# Reshaping a nanobody against a PRC-barrel protein

A phenylalanine set in a glycine-rich loop is the landmark of this site on a PRC-barrel domain-containing protein from Alphaproteobacteria. All structures and binding outcomes described here come from computation, not measurement.

Target sequence: MTVTRSDYPESIENRLPVEETDRTISSDKVSGTSVYDAQDQKIGPIHCVMIDKYDGQVRYAVMSFGGFLGMGEQYHPLPWSVLRYDEKLGGYVVGIKKEALETGPSFGRDKMPAFDRAYGMGVYGHYGVPF

Starting nanobody: QVQLQESGGGLVQAGGSLRLSCAASGRTNDLLGVGWFRQAPGKEREFVAAINWAFGRTKYVDSVKGRFTISRDNSKNTVYLEMNSLKPEDTAVYYCGAQGFENRGKNGIDKMNYWGQGTQVTVSS

Here is the predicted structure of the unmutated complex.
Amino acid sequence: MTVTRSDYPESIENRLPVEETDRTISSDKVSGTSVYDAQDQKIGPIHCVMIDKYDGQVRYAVMSFGGFLGMGEQYHPLPWSVLRYDEKLGGYVVGIKKEALETGPSFGRDKMPAFDRAYGMGVYGHYGVPF
Amino acid sequence: QVQLQESGGGLVQAGGSLRLSCAASGRTNDLLGVGWFRQAPGKEREFVAAINWAFGRTKYVDSVKGRFTISRDNSKNTVYLEMNSLKPEDTAVYYCGAQGFENRGKNGIDKMNYWGQGTQVTVSS
Repeated sequence: MTVTRSDYPESIENRLPVEETDRTISSDKVSGTSVYDAQDQKIGPIHCVMIDKYDGQVRYAVMSFGGFLGMGEQYHPLPWSVLRYDEKLGGYVVGIKKEALETGPSFGRDKMPAFDRAYGMGVYGHYGVPF
Repeated sequence: QVQLQESGGGLVQAGGSLRLSCAASGRTNDLLGVGWFRQAPGKEREFVAAINWAFGRTKYVDSVKGRFTISRDNSKNTVYLEMNSLKPEDTAVYYCGAQGFENRGKNGIDKMNYWGQGTQVTVSS
């Protein structure tokens, strides 16, 4: 008995035909999904999610922001619990004040944090949610 | 799918003030930001000021810092440029330009997705 390449889907490079359902979203689709404020104003896309290697929980949505006329791109780690999916927008609404987002932890491409426990307590503490 | 319309230009004496308006309509919730640009006769269009649509971060060219203020009124989808202490070298056609999220991360005046038609500002000595 031999497993051959014909036993696999036609293309490993292709995405699966369903990237989200009513209750779930694939990791490929989460990246690029928009984040909105409470006034439906687009803030930026989710760049990636940081998933705990051992329990599989999503610890952060890393939202990208900026990249406009020399106001450089920054990455904002957001606790998943501050996001609410909105079917009409096709994306996530952040349930925190704009000032908290503006002053929240962020990093540039060249200064990515280690995402250790101390950093996570700082991020979650800033947004007032349990770690 | 966003339209921009400038207003508020005119003739003013040096030291005077003007307020330009850029009214945005259409799918404005997809805007990344709005900037003001100007083009004097014989010169290339240059950056003046910008405001991020969501957070209101601002940036200015050095020559207008302390004299010009960019702001946004979200209830009217309108961006303003308050121009004070005007100088003859501020004379130009002023344009508002907007960048949508499809061009996020792309820098430069040529990456604006939407432009207004421009409004003339003339500062006499």

The target's Phe68 and Leu69 lie against the nanobody's binding loops (CDRs) and framework. The starting design is the first reference, and each mutant is built from and compared with the reference, the best design so far. Replacements always name binder residues.

## 1. Asn29Ile + Leu32Ala

In CDR1, Asn29 hydrogen-bonds to target Asp40 and Gln41, while Leu32 rests against target Phe68. The mutant is predicted to bind far worse, and no reliable pose emerges. Losing a polar side chain, hydrophobic bulk or both could be responsible.

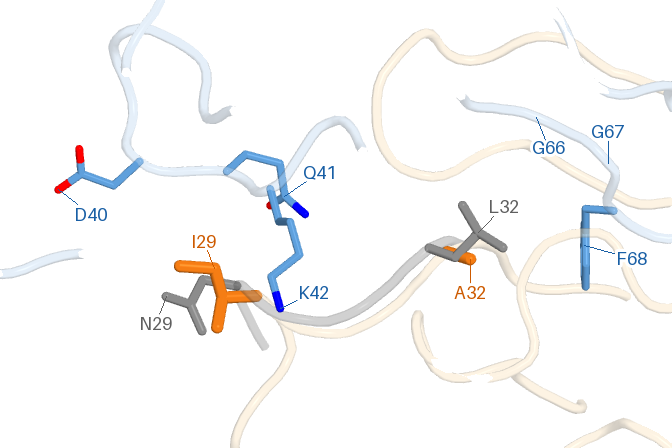
Asn29Ile + Leu32Ala near target Asp40, Gln41 and Phe68, with old side chains gray, new ones orange and target residues blue. Throughout, dashed lines are the polar contacts of just the one model drawn; the text follows the consensus of the predictions, so the two can differ.

## 2. Leu31Ile + Gln99Leu + Gly105Asp

Leu31 grazes target Gln41. In CDR3, Gln99 contacts target Phe68 and Gly105 shares a backbone hydrogen bond with target Gly67. Together the replacements are predicted to be damaging. The binder's placement becomes uncertain, so contacts cannot identify the cause.

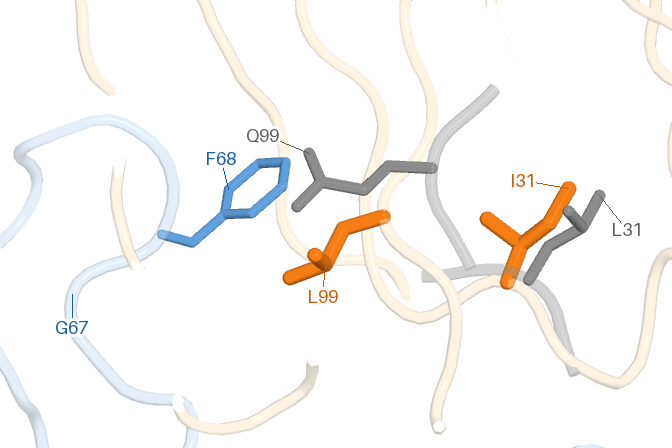
Gln99Leu and Leu31Ile with target Gly67 and Phe68.

## 3. Gln99Arg + Phe101Met + Arg104Tyr

Gln99 meets target Phe68, and Phe101 covers target Lys42 and Gly44. Arg104 contacts target Pro45, hydrogen-bonds to target Ser64 and forms a salt bridge with target Glu73. Predicted binding is worse. Without a dependable pose, no single CDR3 replacement can be blamed.

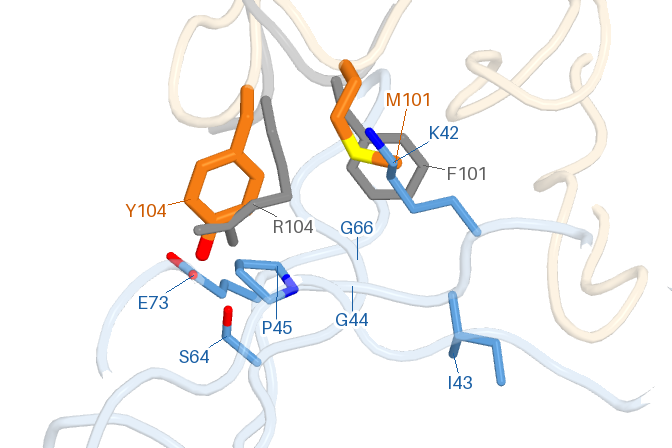
Arg104Tyr and Phe101Met, overlaid on the reference pose, with target Lys42, Pro45, Ser64 and Glu73.

## 4. Leu31Asp

Leu31 in CDR1 makes only marginal contact with target Gln41. Aspartate is predicted to be deleterious and leaves the pose unresolved. So slight a contact hardly explains this; perhaps leucine supports the shape of its own loop.

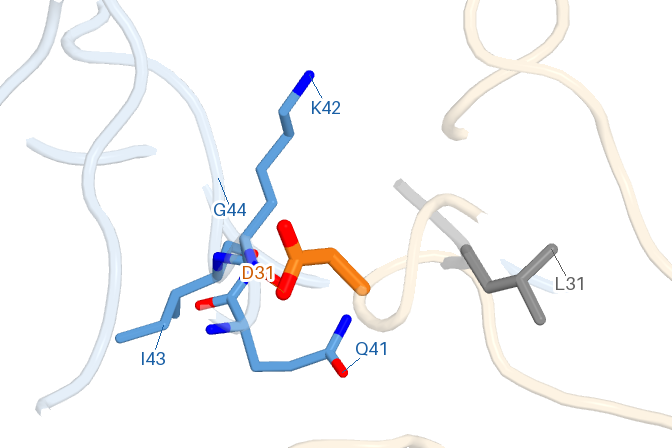
Leu31Asp, overlaid on the reference pose, with target Gln41 through Gly44.

## 5. Gln99Ile + Asn107Asp

Gln99 lies against target Phe68, while Asn107, also in CDR3, brushes target Leu69 and Gly70. The modelled interface improves, and this mutant becomes the reference.

Ile99 keeps the Phe68 contact, and Asp107 hydrogen-bonds to the target backbone at Leu69 and Gly70. A carboxylate suits exposed backbone NH groups, which may explain the gain, although this pair does not isolate it.

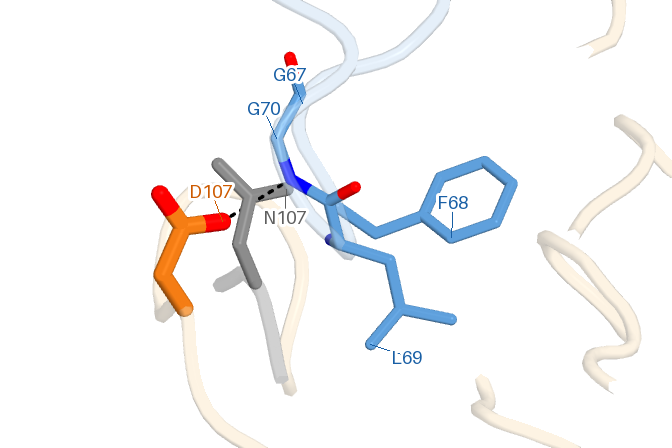
Asn107Asp beside target Gly67 through Gly70.

## 6. Trp53Glu + Thr58Leu

In CDR2, Trp53 leans on and hydrogen-bonds to target Gln41, while Thr58 skims target Met71. The pair is predicted to be severely damaging, with no trustworthy pose. Exchanging a broad ring for a charge is a plausible but unproven cause.

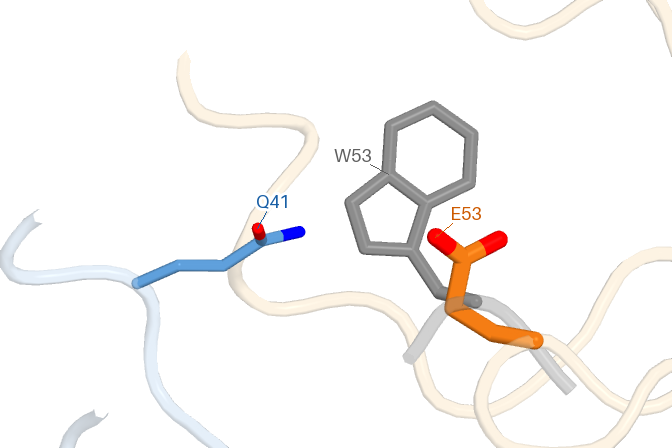
Trp53Glu with target Gln41.

## 7. Asn52Met + Ala54Val + Arg104Tyr

In CDR2, Asn52 contacts target Phe65 and Phe68, and Ala54 sits loosely near target Gln41 and Lys98. Arg104 engages target Pro45, Ser64 and Glu73. The combination is predicted to be advantageous and becomes the reference.

Met52 spans target Phe65, Gly66, Phe68 and Met71, and Val54 settles against target Gln41 and Lys98. Tyr104 lies along target Pro45, Ser64, Phe65 and Glu73, hydrogen-bonding to the last three. Fuller packing and new hydrogen bonds probably outweigh the loss of the salt bridge and of binder Gly105's backbone bond, but the credit cannot be divided.

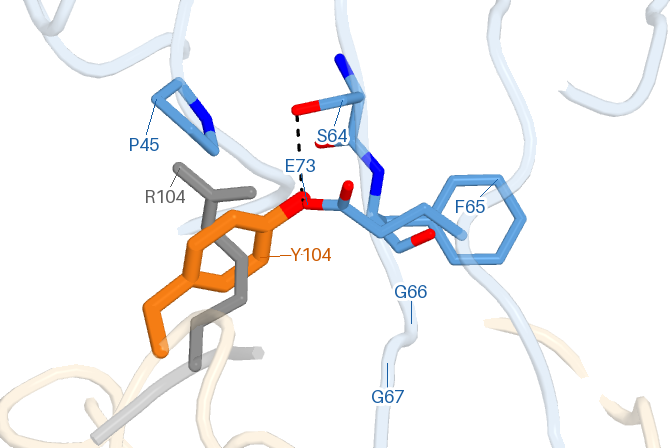
Arg104Tyr among target Pro45, Ser64, Phe65 and Glu73.

## 8. Tyr104Val

Tyr104 offers both a ring and a hydroxyl to the patch around target Ser64 and Glu73. With valine, the modelled interface deteriorates. Val104 contacts only target Gly66, suggesting that a short, nonpolar side chain can neither fill this patch nor satisfy its polar groups.

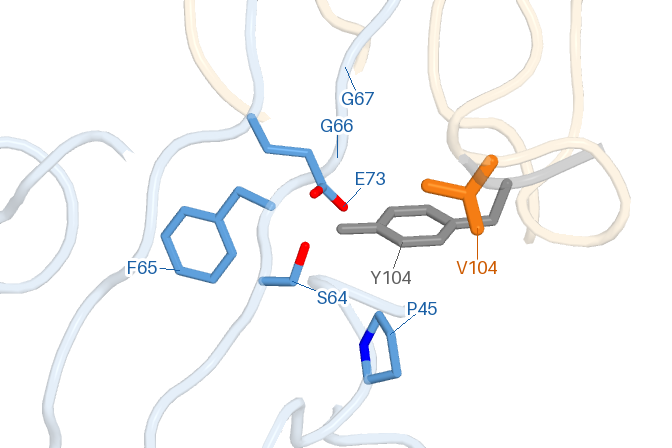
Tyr104Val with target Pro45, Ser64, Gly66 and Glu73.

## 9. Ala50Met + Asp107Gln

Ala50 in CDR2 touches target Leu69. Asp107 contacts target Phe68 and Leu69, bonding to the latter's backbone. This mutant is predicted to bind worse.

Met50 reaches target Phe68 and Met71, and Gln107 bonds to the target backbone at Gly67 and Leu69. However, binder positions 50, 107 and 112 all stop packing against target Leu69, which may cost more than the new contacts return.

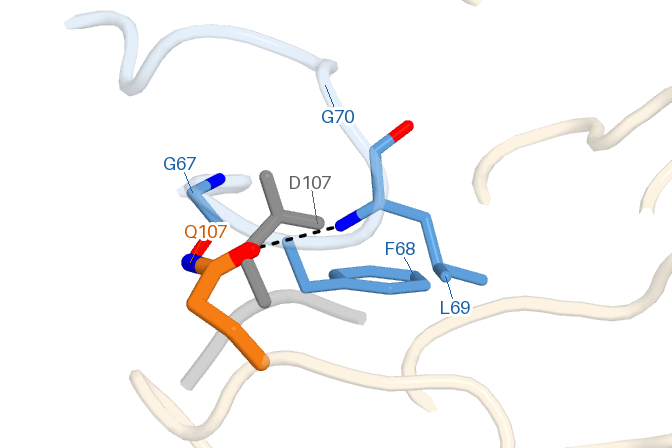
Asp107Gln beside target Gly67 through Gly70.

## 10. Leu32Val

Leu32 presses against target Phe68. Shortening it is predicted to be neutral, and the reference stays unchanged. Val32 scarcely reaches the ring, so close contact from this position seems dispensable.

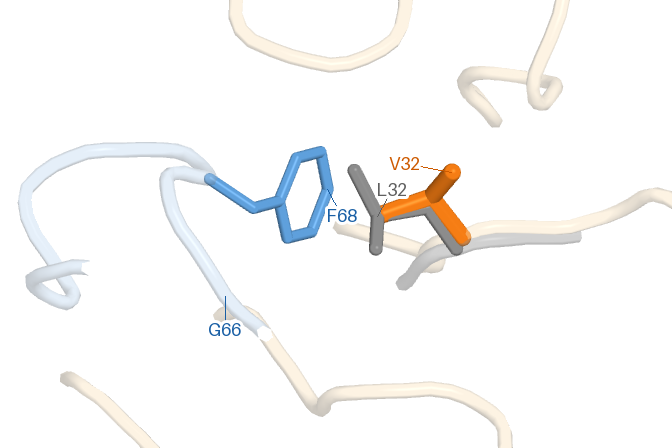
Leu32Val with target Gly66 and Phe68.

## 11. Asp30Tyr + Gly105Asn + Gly108Ile

Asp30 in CDR1 forms a salt bridge with target Lys42. Gly105 lightly meets target Gly66 and Gly67, as Gly108 does target Leu69. The set is predicted to be deleterious.

Tyr30 contacts target Tyr36 and Lys42 but gives up the charge pairing. Neither Asn105 nor Ile108 finds a lasting partner, and binder Tyr104 loses its bonds to target Ser64. The missing salt bridge or a disturbed CDR3 could each contribute.

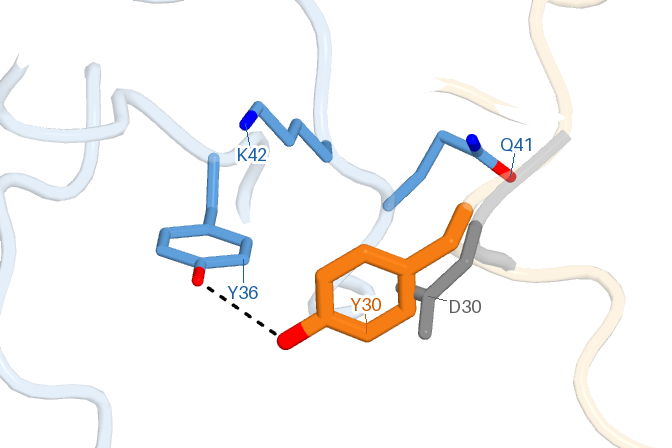
Asp30Tyr with target Tyr36, Gln41 and Lys42.

## 12. Asp107Leu + Met112Leu

Both CDR3 residues contact target Leu69, and Asp107 also bonds to its backbone. The modelled interface deteriorates sharply. Leu112 contacts target Phe68 and Leu69, while Leu107 meets only target Gly67. A leucine side chain cannot hydrogen-bond, which likely accounts for part of the loss.

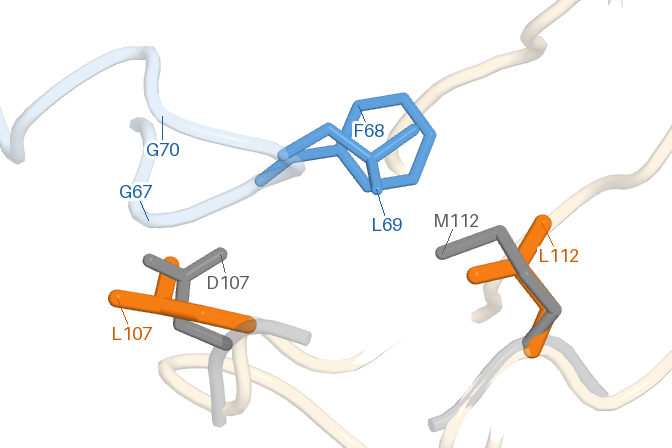
Asp107Leu + Met112Leu around target Gly67 through Gly70.

## 13. Asp107Leu

Here Asp107, which holds target Phe68 and Leu69, is replaced alone. Binding is predicted to be worse. Leu107 touches target Phe68 but makes no backbone bond, supporting a polar role for this position. The larger loss in mutant 12 suggests that Met112Leu adds harm there, though its contacts do not show why.

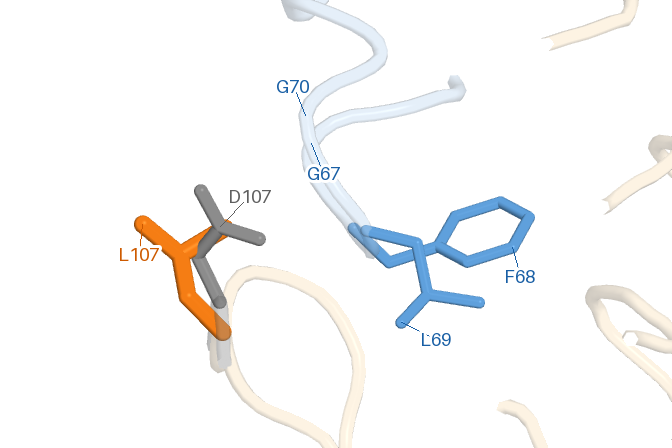
Asp107Leu beside target Gly67 through Gly70.

## 14. Ile99Gln

Ile99 sits against target Phe68, and this replacement restores the starting residue. It is predicted to be beneficial, giving a new reference.

Gln99 touches the same ring, so contacts do not explain the gain. The result suggests that Asn107Asp drove the improvement in mutant 5, and shows why replacements accepted together deserve separate tests.

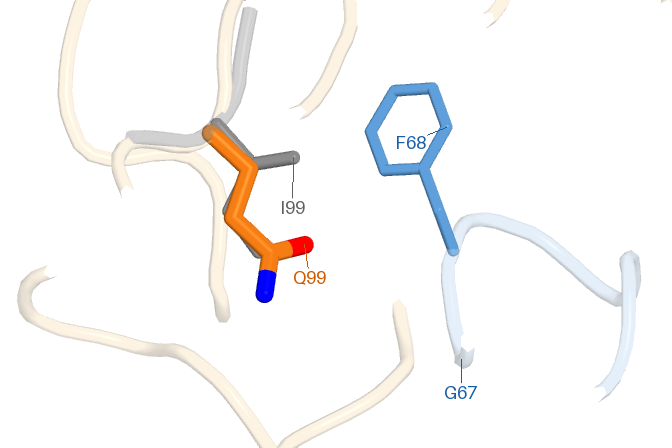
Ile99Gln with target Gly67 and Phe68.

## 15. Asn29Asp

Asn29 nestles against target Asp40 and Gln41, while its backbone bonds to target Gln41 and Lys42. Aspartate is predicted to be damaging. The backbone bonds survive but the packing disappears, possibly because target Asp40 repels the added negative charge.

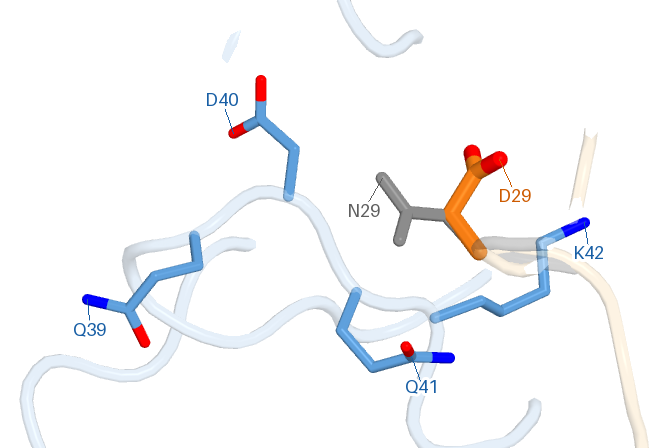
Asn29Asp with target Gln39 through Lys42.

## 16. Leu32Asp + Gln99Gly + Asp107Val

All three original residues contact target Phe68, and Asp107 also bonds to the target backbone at Leu69 and Gly70. The mutant is predicted to bind far worse and cannot be placed reliably. A charge beside the ring, lost packing and lost hydrogen bonds are all possible causes.

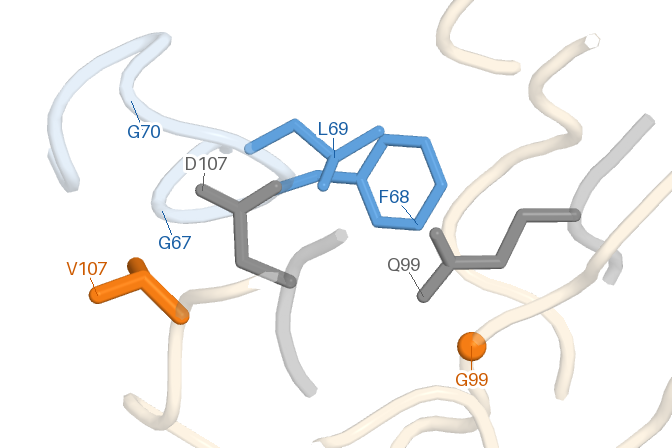
Asp107Val and Gln99Gly with target Gly67 through Gly70.

## The final design

Mutant 14 is the best overall, carrying Asn52Met + Ala54Val + Arg104Tyr + Asn107Asp. It is predicted to bind far better than the start, with moderate confidence in the modelled interface.

Final sequence: QVQLQESGGGLVQAGGSLRLSCAASGRTNDLLGVGWFRQAPGKEREFVAAIMWVFGRTKYVDSVKGRFTISRDNSKNTVYLEMNSLKPEDTAVYYCGAQGFENYGKDGIDKMNYWGQGTQVTVSS

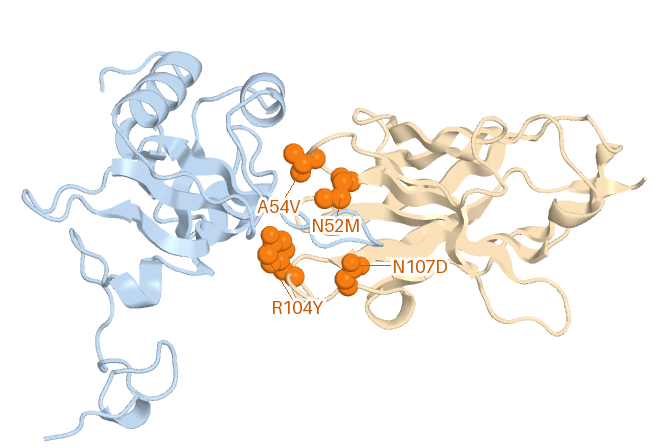
The final complex, with the target pale blue, the binder pale orange and side chains that differ from the start as orange spheres.

## What this target wants

The predictions favor a largely hydrophobic cradle for target Phe68 and Leu69, including binder Phe37, Phe47, Ala50, Met52 and Met112. At its edge, glutamine is preferred to isoleucine at binder position 99, and position 32 accepts leucine or valine. Binder Val54 and Phe55 extend the interface toward target Phe65 and Lys98, though the phenylalanines at 37, 47 and 55 are never varied.

Around this core, the predictions favor specific polar partners. Binder Asp107 holds the target's loop backbone, Tyr104 combines packing with bonds to target Ser64 and Glu73, and Asp30 pairs with target Lys42.

They disfavor aspartate at binder positions 29 and 31, valine at 104 and leucine at 107. Replacing binder Asp30, Trp53, Gly105 or Gly108 also looks risky, though that evidence comes only from combined replacements.